# Mutating a minibinder against uncultured bacterium extrachromosomal DNA RGI00403

Target sequence: MKKLIIIITSVLFLSGCITKKQFHNTYGFADENKQIYNQDMINCKQYSYDTYPPKTFSMPTYYNPNAYANVGGIGGAMAQGRAMYAAEQAERQTIEMMKEYNKAREDSFNYCMQQKGWYEIEVEE

Starting binder: NPMPMSEFMRQKFERFIEYKKEMFKQMREKMGPSPAIDEAEARSEELNEQADEALAQQAAFENLQ

The target is a bacterial protein listed as uncultured bacterium extrachromosomal DNA RGI00403, and the 65-residue binder meets it with two helices. Helix 1 follows the target loop containing Thr56, Met59 and Tyr62, reaching target Pro65, Met84 and Glu91. Helix 2 crosses target Ile95 and Met98 and ends near target Lys45 and Phe109. The site thus mixes hydrophobic patches with charged side chains.

All structures and binding effects here are computed, not measured. Each mutant is built on, and compared with, the incumbent, meaning the best design so far.

## L47F

What L47F does is reduce predicted binding. Binder Leu47, in helix 2, rests against target Glu91, Arg92 and Ile95. Phenylalanine keeps these neighbours and adds Glu88, but the binder shifts and its Lys20 loses a salt bridge to target Glu91. The larger ring may fit only at the expense of helix 1. The starting design remains the incumbent.

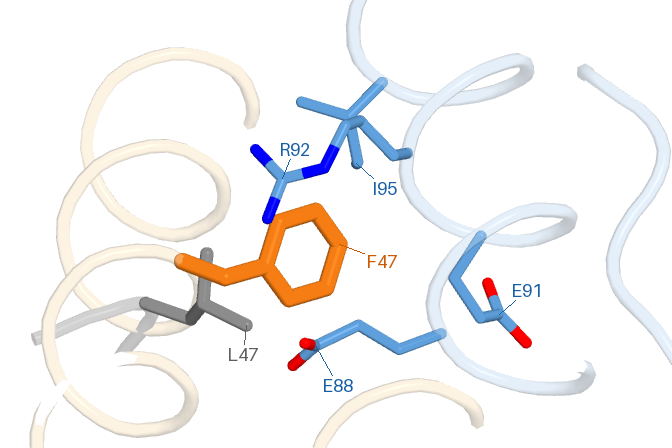
L47F beside target Glu88, Glu91, Arg92 and Ile95, with the old side chain gray, the new one orange and target residues blue. The close-ups each come from a single predicted structure, whose polar contacts are dashed; the text counts only contacts that most of the models share.

## Q58M

Q58M yields a binder predicted to grip the target more firmly. In helix 2, Gln58 only grazes target Asn102 and Arg105, and methionine only grazes Asn102, so direct contacts explain little. The benefit may come from binder Gln57, which now meets target Asn102 and hydrogen-bonds to Glu106, although binder Phe61 leaves target Lys45. This mutant becomes the incumbent.

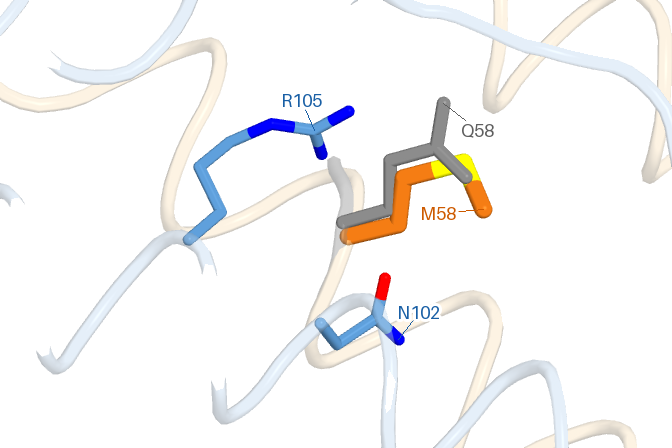
Q58M near target Asn102 and Arg105.

## F16K

Modelled engagement of the target by the F16K mutant is essentially unchanged. Binder Phe16, in helix 1, lies against target Met59, Pro60, Tyr62 and Glu91. Lysine keeps Tyr62 and hydrogen-bonds to the Pro60 backbone, while binder Lys30 gains a hydrogen bond to target Asn66. Polar bonds plausibly offset the lost ring packing. Phe16 stays.

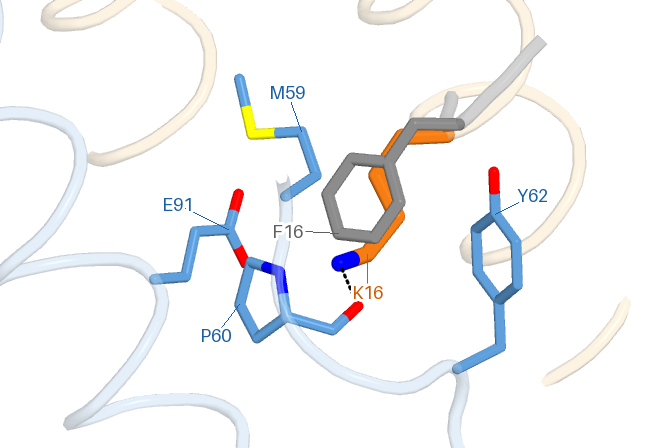
F16K among target Met59, Pro60, Tyr62 and Glu91.

## Q26N/F61Y

In summary, Q26N/F61Y is a predicted setback. Shortening Gln26 in helix 1 removes its contact with target Pro65. In helix 2, Phe61 nestles among target Ser48, Tyr49, Arg105, Glu106 and Phe109, of which tyrosine retains only Arg105. The added hydroxyl may fit poorly there, but either mutation could be responsible, and both are dropped.

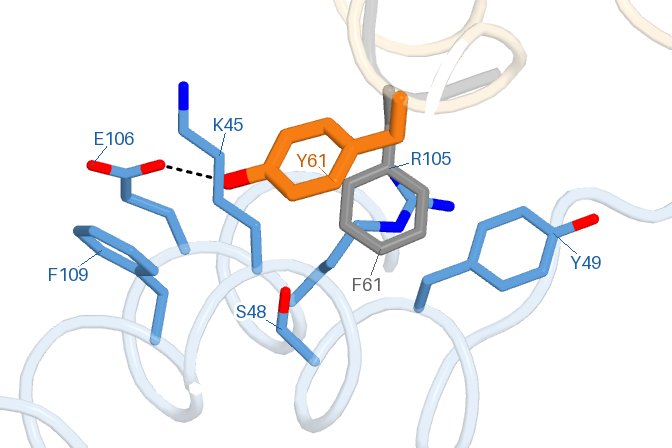
F61Y near target Tyr49, Arg105 and Phe109, with the old binder laid onto the new pose.

## M5W

With M5W, the binder's predicted affinity holds steady. Met5, early in helix 1, touches target Pro54, Lys55 and Thr56. Tryptophan does the same and adds a hydrogen bond to the Lys55 backbone. However, binder Phe8 loses target Thr56 and binder Phe16 loses target Pro60, perhaps cancelling the gain. The incumbent stands.

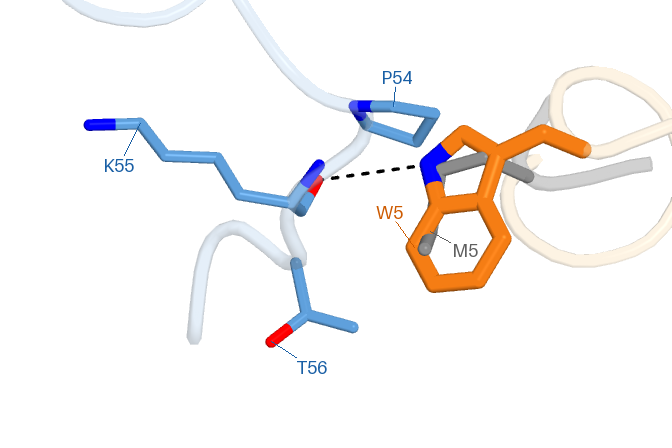
M5W against target Pro54, Lys55 and Thr56.

## M5A/F24L

What M5A/F24L does is boost predicted binding. Alanine largely gives up the contacts of Met5 with target Pro54, Lys55 and Thr56, while Leu24, further along helix 1, meets target Met84 as phenylalanine does. Binder Met9, Leu47 and Met58 gain target Met59, Glu88 and Phe57 respectively, though binder Gln57 loses target Glu106. Smaller side chains may let the helices settle better, but neither mutation can be credited alone. Both join Q58M in the incumbent.

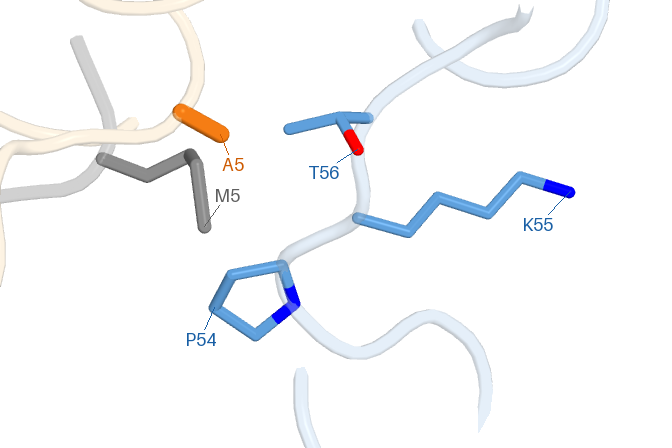
M5A beside target Pro54, Lys55 and Thr56.

## F8I

F8I yields a binder expected to grip about as firmly as the incumbent. Both side chains reach from helix 1 to target Thr56, suggesting that this contact does not need an aromatic ring. Binder Phe61 also picks up target Ser48, without evident benefit. Phe8 is retained.

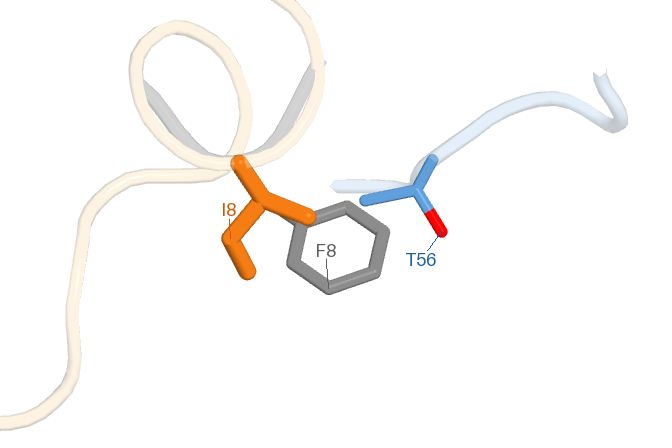
F8I next to target Thr56.

## Q65N

Computed engagement by the Q65N mutant stays about level. Gln65, the binder's last residue, merely brushes target Asn38, Met41 and Ile42, and asparagine brushes Asn38 and Met41. Although binder Leu64 gains target Met41, shortening such a peripheral amide seems to matter little. The mutation is not kept.

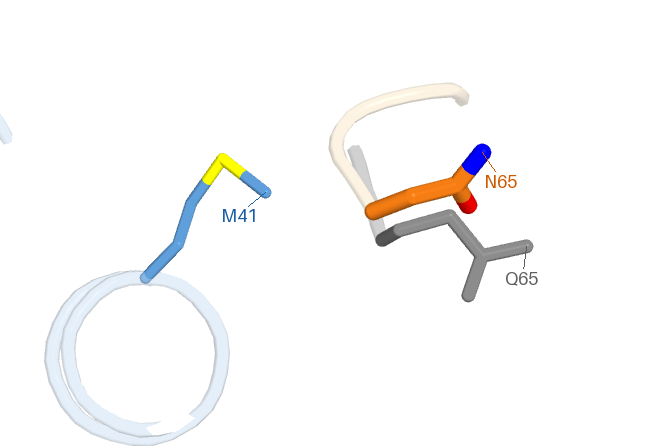
Q65N near target Met41.

## M27K

The prediction for M27K is a setback. Binder Met27, in helix 1, lies over target Ala77, Gln80 and Gly81, whereas lysine holds only Gln80. Binder Lys30 also loses target Ala77. Alanine and glycine offer a shallow surface with no countercharge, which probably suits a neutral, hydrophobic chain better. Met27 stays.

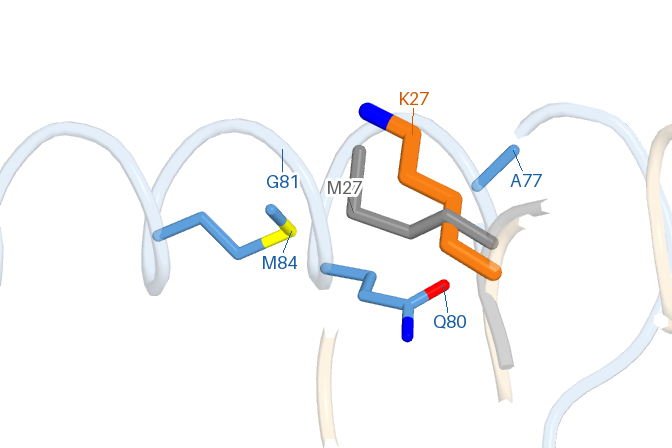
M27K facing target Ala77, Gln80, Gly81 and Met84.

## L24N

When L24N modifies the binder, its computed affinity holds steady. Asparagine touches target Met84 as leucine does, and binder Ser44 gains a hydrogen bond to target Glu88. Phenylalanine, leucine and asparagine all reach Met84, so this contact apparently does not require a hydrophobic residue. Leu24 remains.

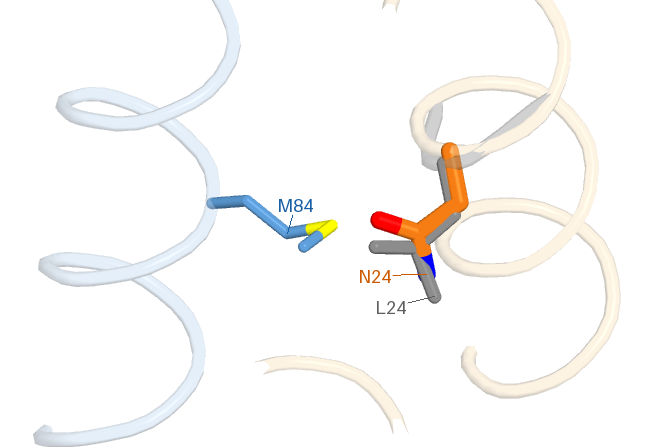
L24N alongside target Met84.

## K12Y/K20E

What K12Y/K20E does is weaken predicted binding. In helix 1, Lys12 contacts target Met59, and Lys20 forms salt bridges with target Glu88 and Glu91. The mutant docks differently, with Tyr12 at target Gln46 and Asp50, and Glu20 paired with target Arg105. Repulsion from the target glutamates is a plausible cause, though the charge reversal is not tested alone. Neither mutation is kept.

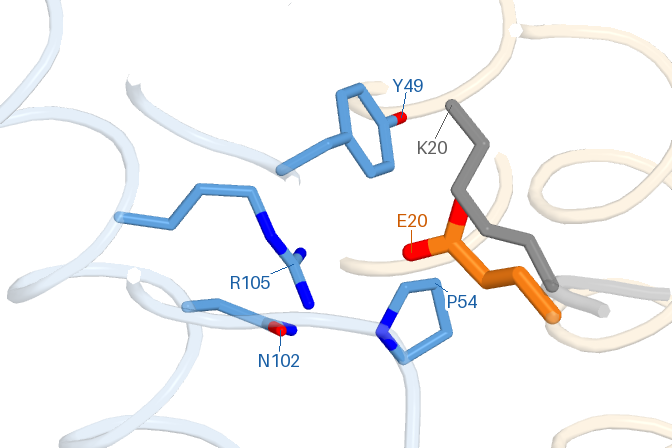
K20E with target Tyr49, Pro54, Asn102 and Arg105, the old binder superimposed on the new pose.

## Y19F/P33E

Y19F/P33E yields a binder whose modelled grip roughly matches the incumbent's. Tyr19, in helix 1, touches target Tyr62 and Pro65, while phenylalanine keeps only Pro65. Binder position 33 sits in a loop and makes no lasting contact as either proline or glutamate. The hydroxyl looks dispensable, unless the mutations offset each other. The incumbent is unchanged.

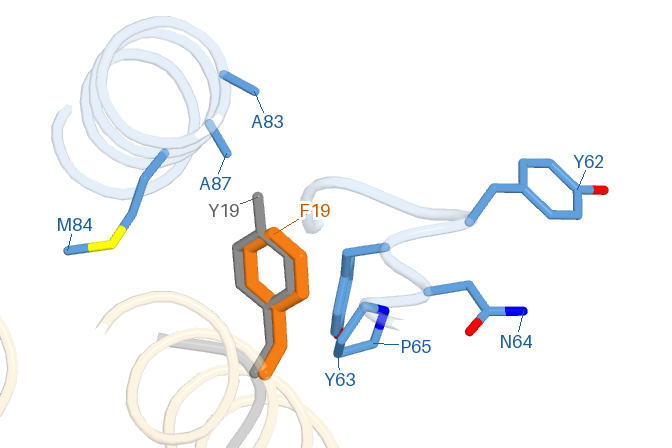
Y19F near target Tyr62, Pro65, Met84 and Ala87.

## Y19W

Predicted engagement by the Y19W mutant remains much the same. Tryptophan keeps target Tyr62 and Pro65, adds Met84 and Ala87, and hydrogen-bonds to the Tyr63 backbone. Against this, binder Gln26 loses its hydrogen bond to target Pro65, and binder Arg43 approaches the like-charged target Arg92. These costs may balance the larger ring's reach. Tyr19 stays.

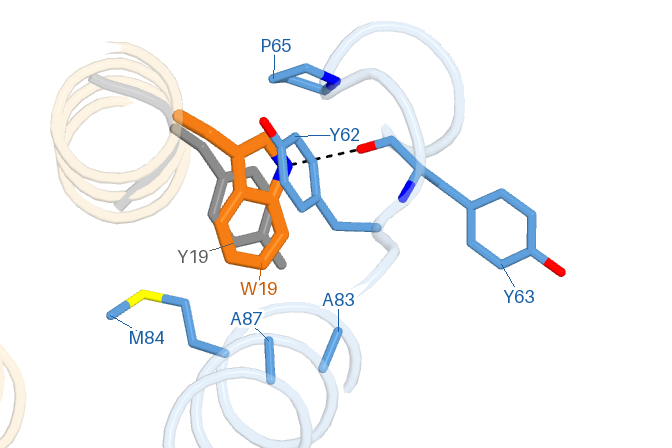
Y19W among target Tyr62, Tyr63, Pro65, Met84 and Ala87.

## K30W/A51Y

K30W/A51Y amounts to a computed setback. Lys30, late in helix 1, hydrogen-bonds to target Gln80 and the backbones of Tyr68 and Val71. Tryptophan spreads over the nearby glycines and alanines but makes none of these bonds. In helix 2, Ala51 touches target Ile95; tyrosine also reaches Met59 and Glu91, while binder Phe13 loses target Ile95 and Met98. Lost hydrogen bonds, crowding or both could be responsible. The pair is discarded.

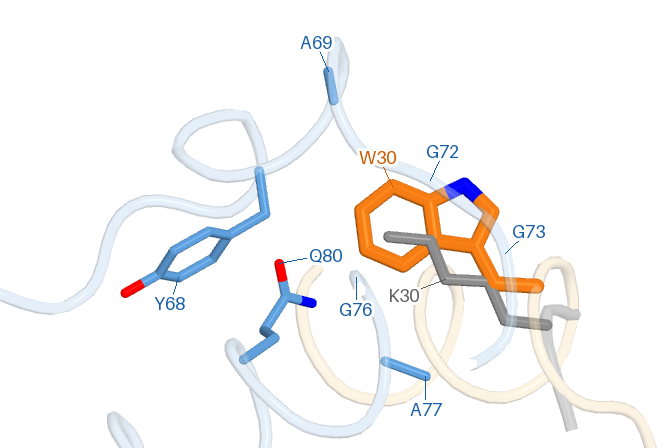
K30W against target Tyr68, Ala69, Gly73, Ala77 and Gln80.

## Q57E

With Q57E, expected affinity holds steady. Gln57, in helix 2, leans on target Asn102. Glutamate adds a hydrogen bond to that residue but brings negative charge close to target Glu106, so attraction and repulsion may cancel. Gln57 is retained.

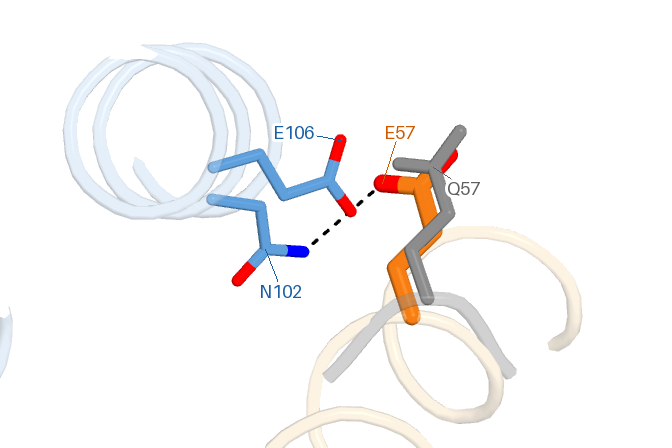
Q57E beside target Asn102 and Glu106.

## F16Y

What F16Y does is leave predicted binding about as it is. Tyrosine preserves the ring's contacts with target Met59, Pro60, Tyr62 and Glu91, but not Ala87 and Glu88. Binder Gln50 gains a hydrogen bond to target Lys99, while binder Met9 loses target Met59. Together with F16K, this suggests that a well-surrounded position can still be tolerant. Phe16 stays.

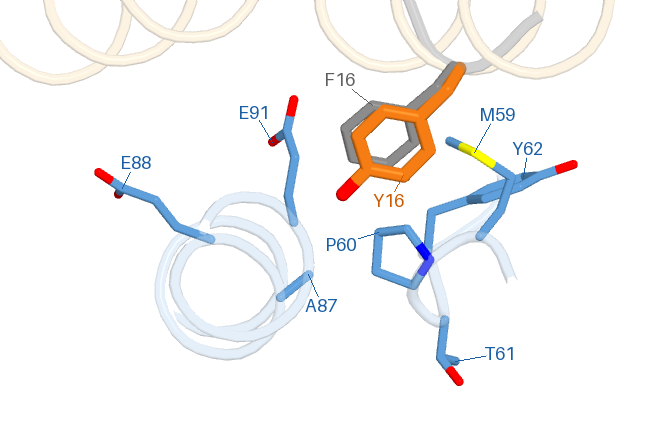
F16Y among target Met59, Pro60, Tyr62, Ala87, Glu88 and Glu91.

## The final design

The best design carries M5A/F24L/Q58M. It is predicted to bind far better than the start, and its interface is modelled with confidence.

Final sequence: NPMPASEFMRQKFERFIEYKKEMLKQMREKMGPSPAIDEAEARSEELNEQADEALAQMAAFENLQ

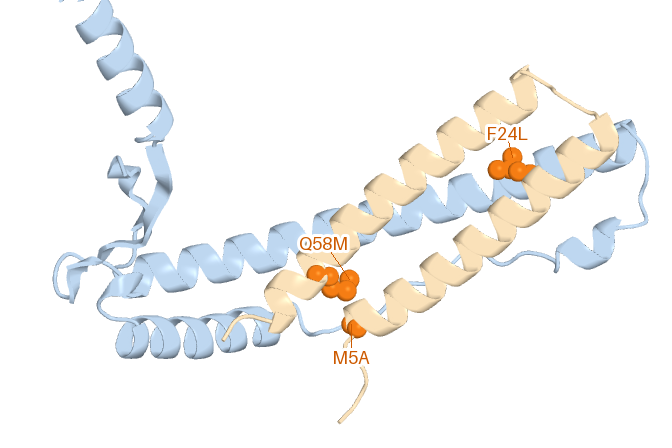
The final complex, with the target pale blue, the binder pale orange and the M5A/F24L/Q58M side chains as orange spheres.

## What this target wants from a binder

The predictions favor a long hydrophobic face supported by well-placed polar groups. Binder Met9, Phe13, Leu55 and Met58 together cover target Phe57, Met59, Ile95 and Met98, though of these only position 58 is varied. Single mutations support methionine over glutamine at 58, methionine over lysine at 27, and leucine over phenylalanine at 47.

Paired mutations give less certain support for keeping binder Lys20 opposite target Glu88 and Glu91, a hydrogen-bond donor such as binder Lys30 by the target backbone, and binder Phe61 against target Tyr49 and Phe109. The same caution applies to their partners in those mutants, Lys12, the small Ala51 and Gln26.

Smaller side chains at binder positions 5 and 24 are favored in combination, while positions 8, 16, 19, 57 and 65 tolerate the replacements tried. The models argue against burying charge at 27, placing an acid opposite the target's Glu88 and Glu91, and adding bulk merely to touch more surface, since a local gain often comes with losses elsewhere along the helices.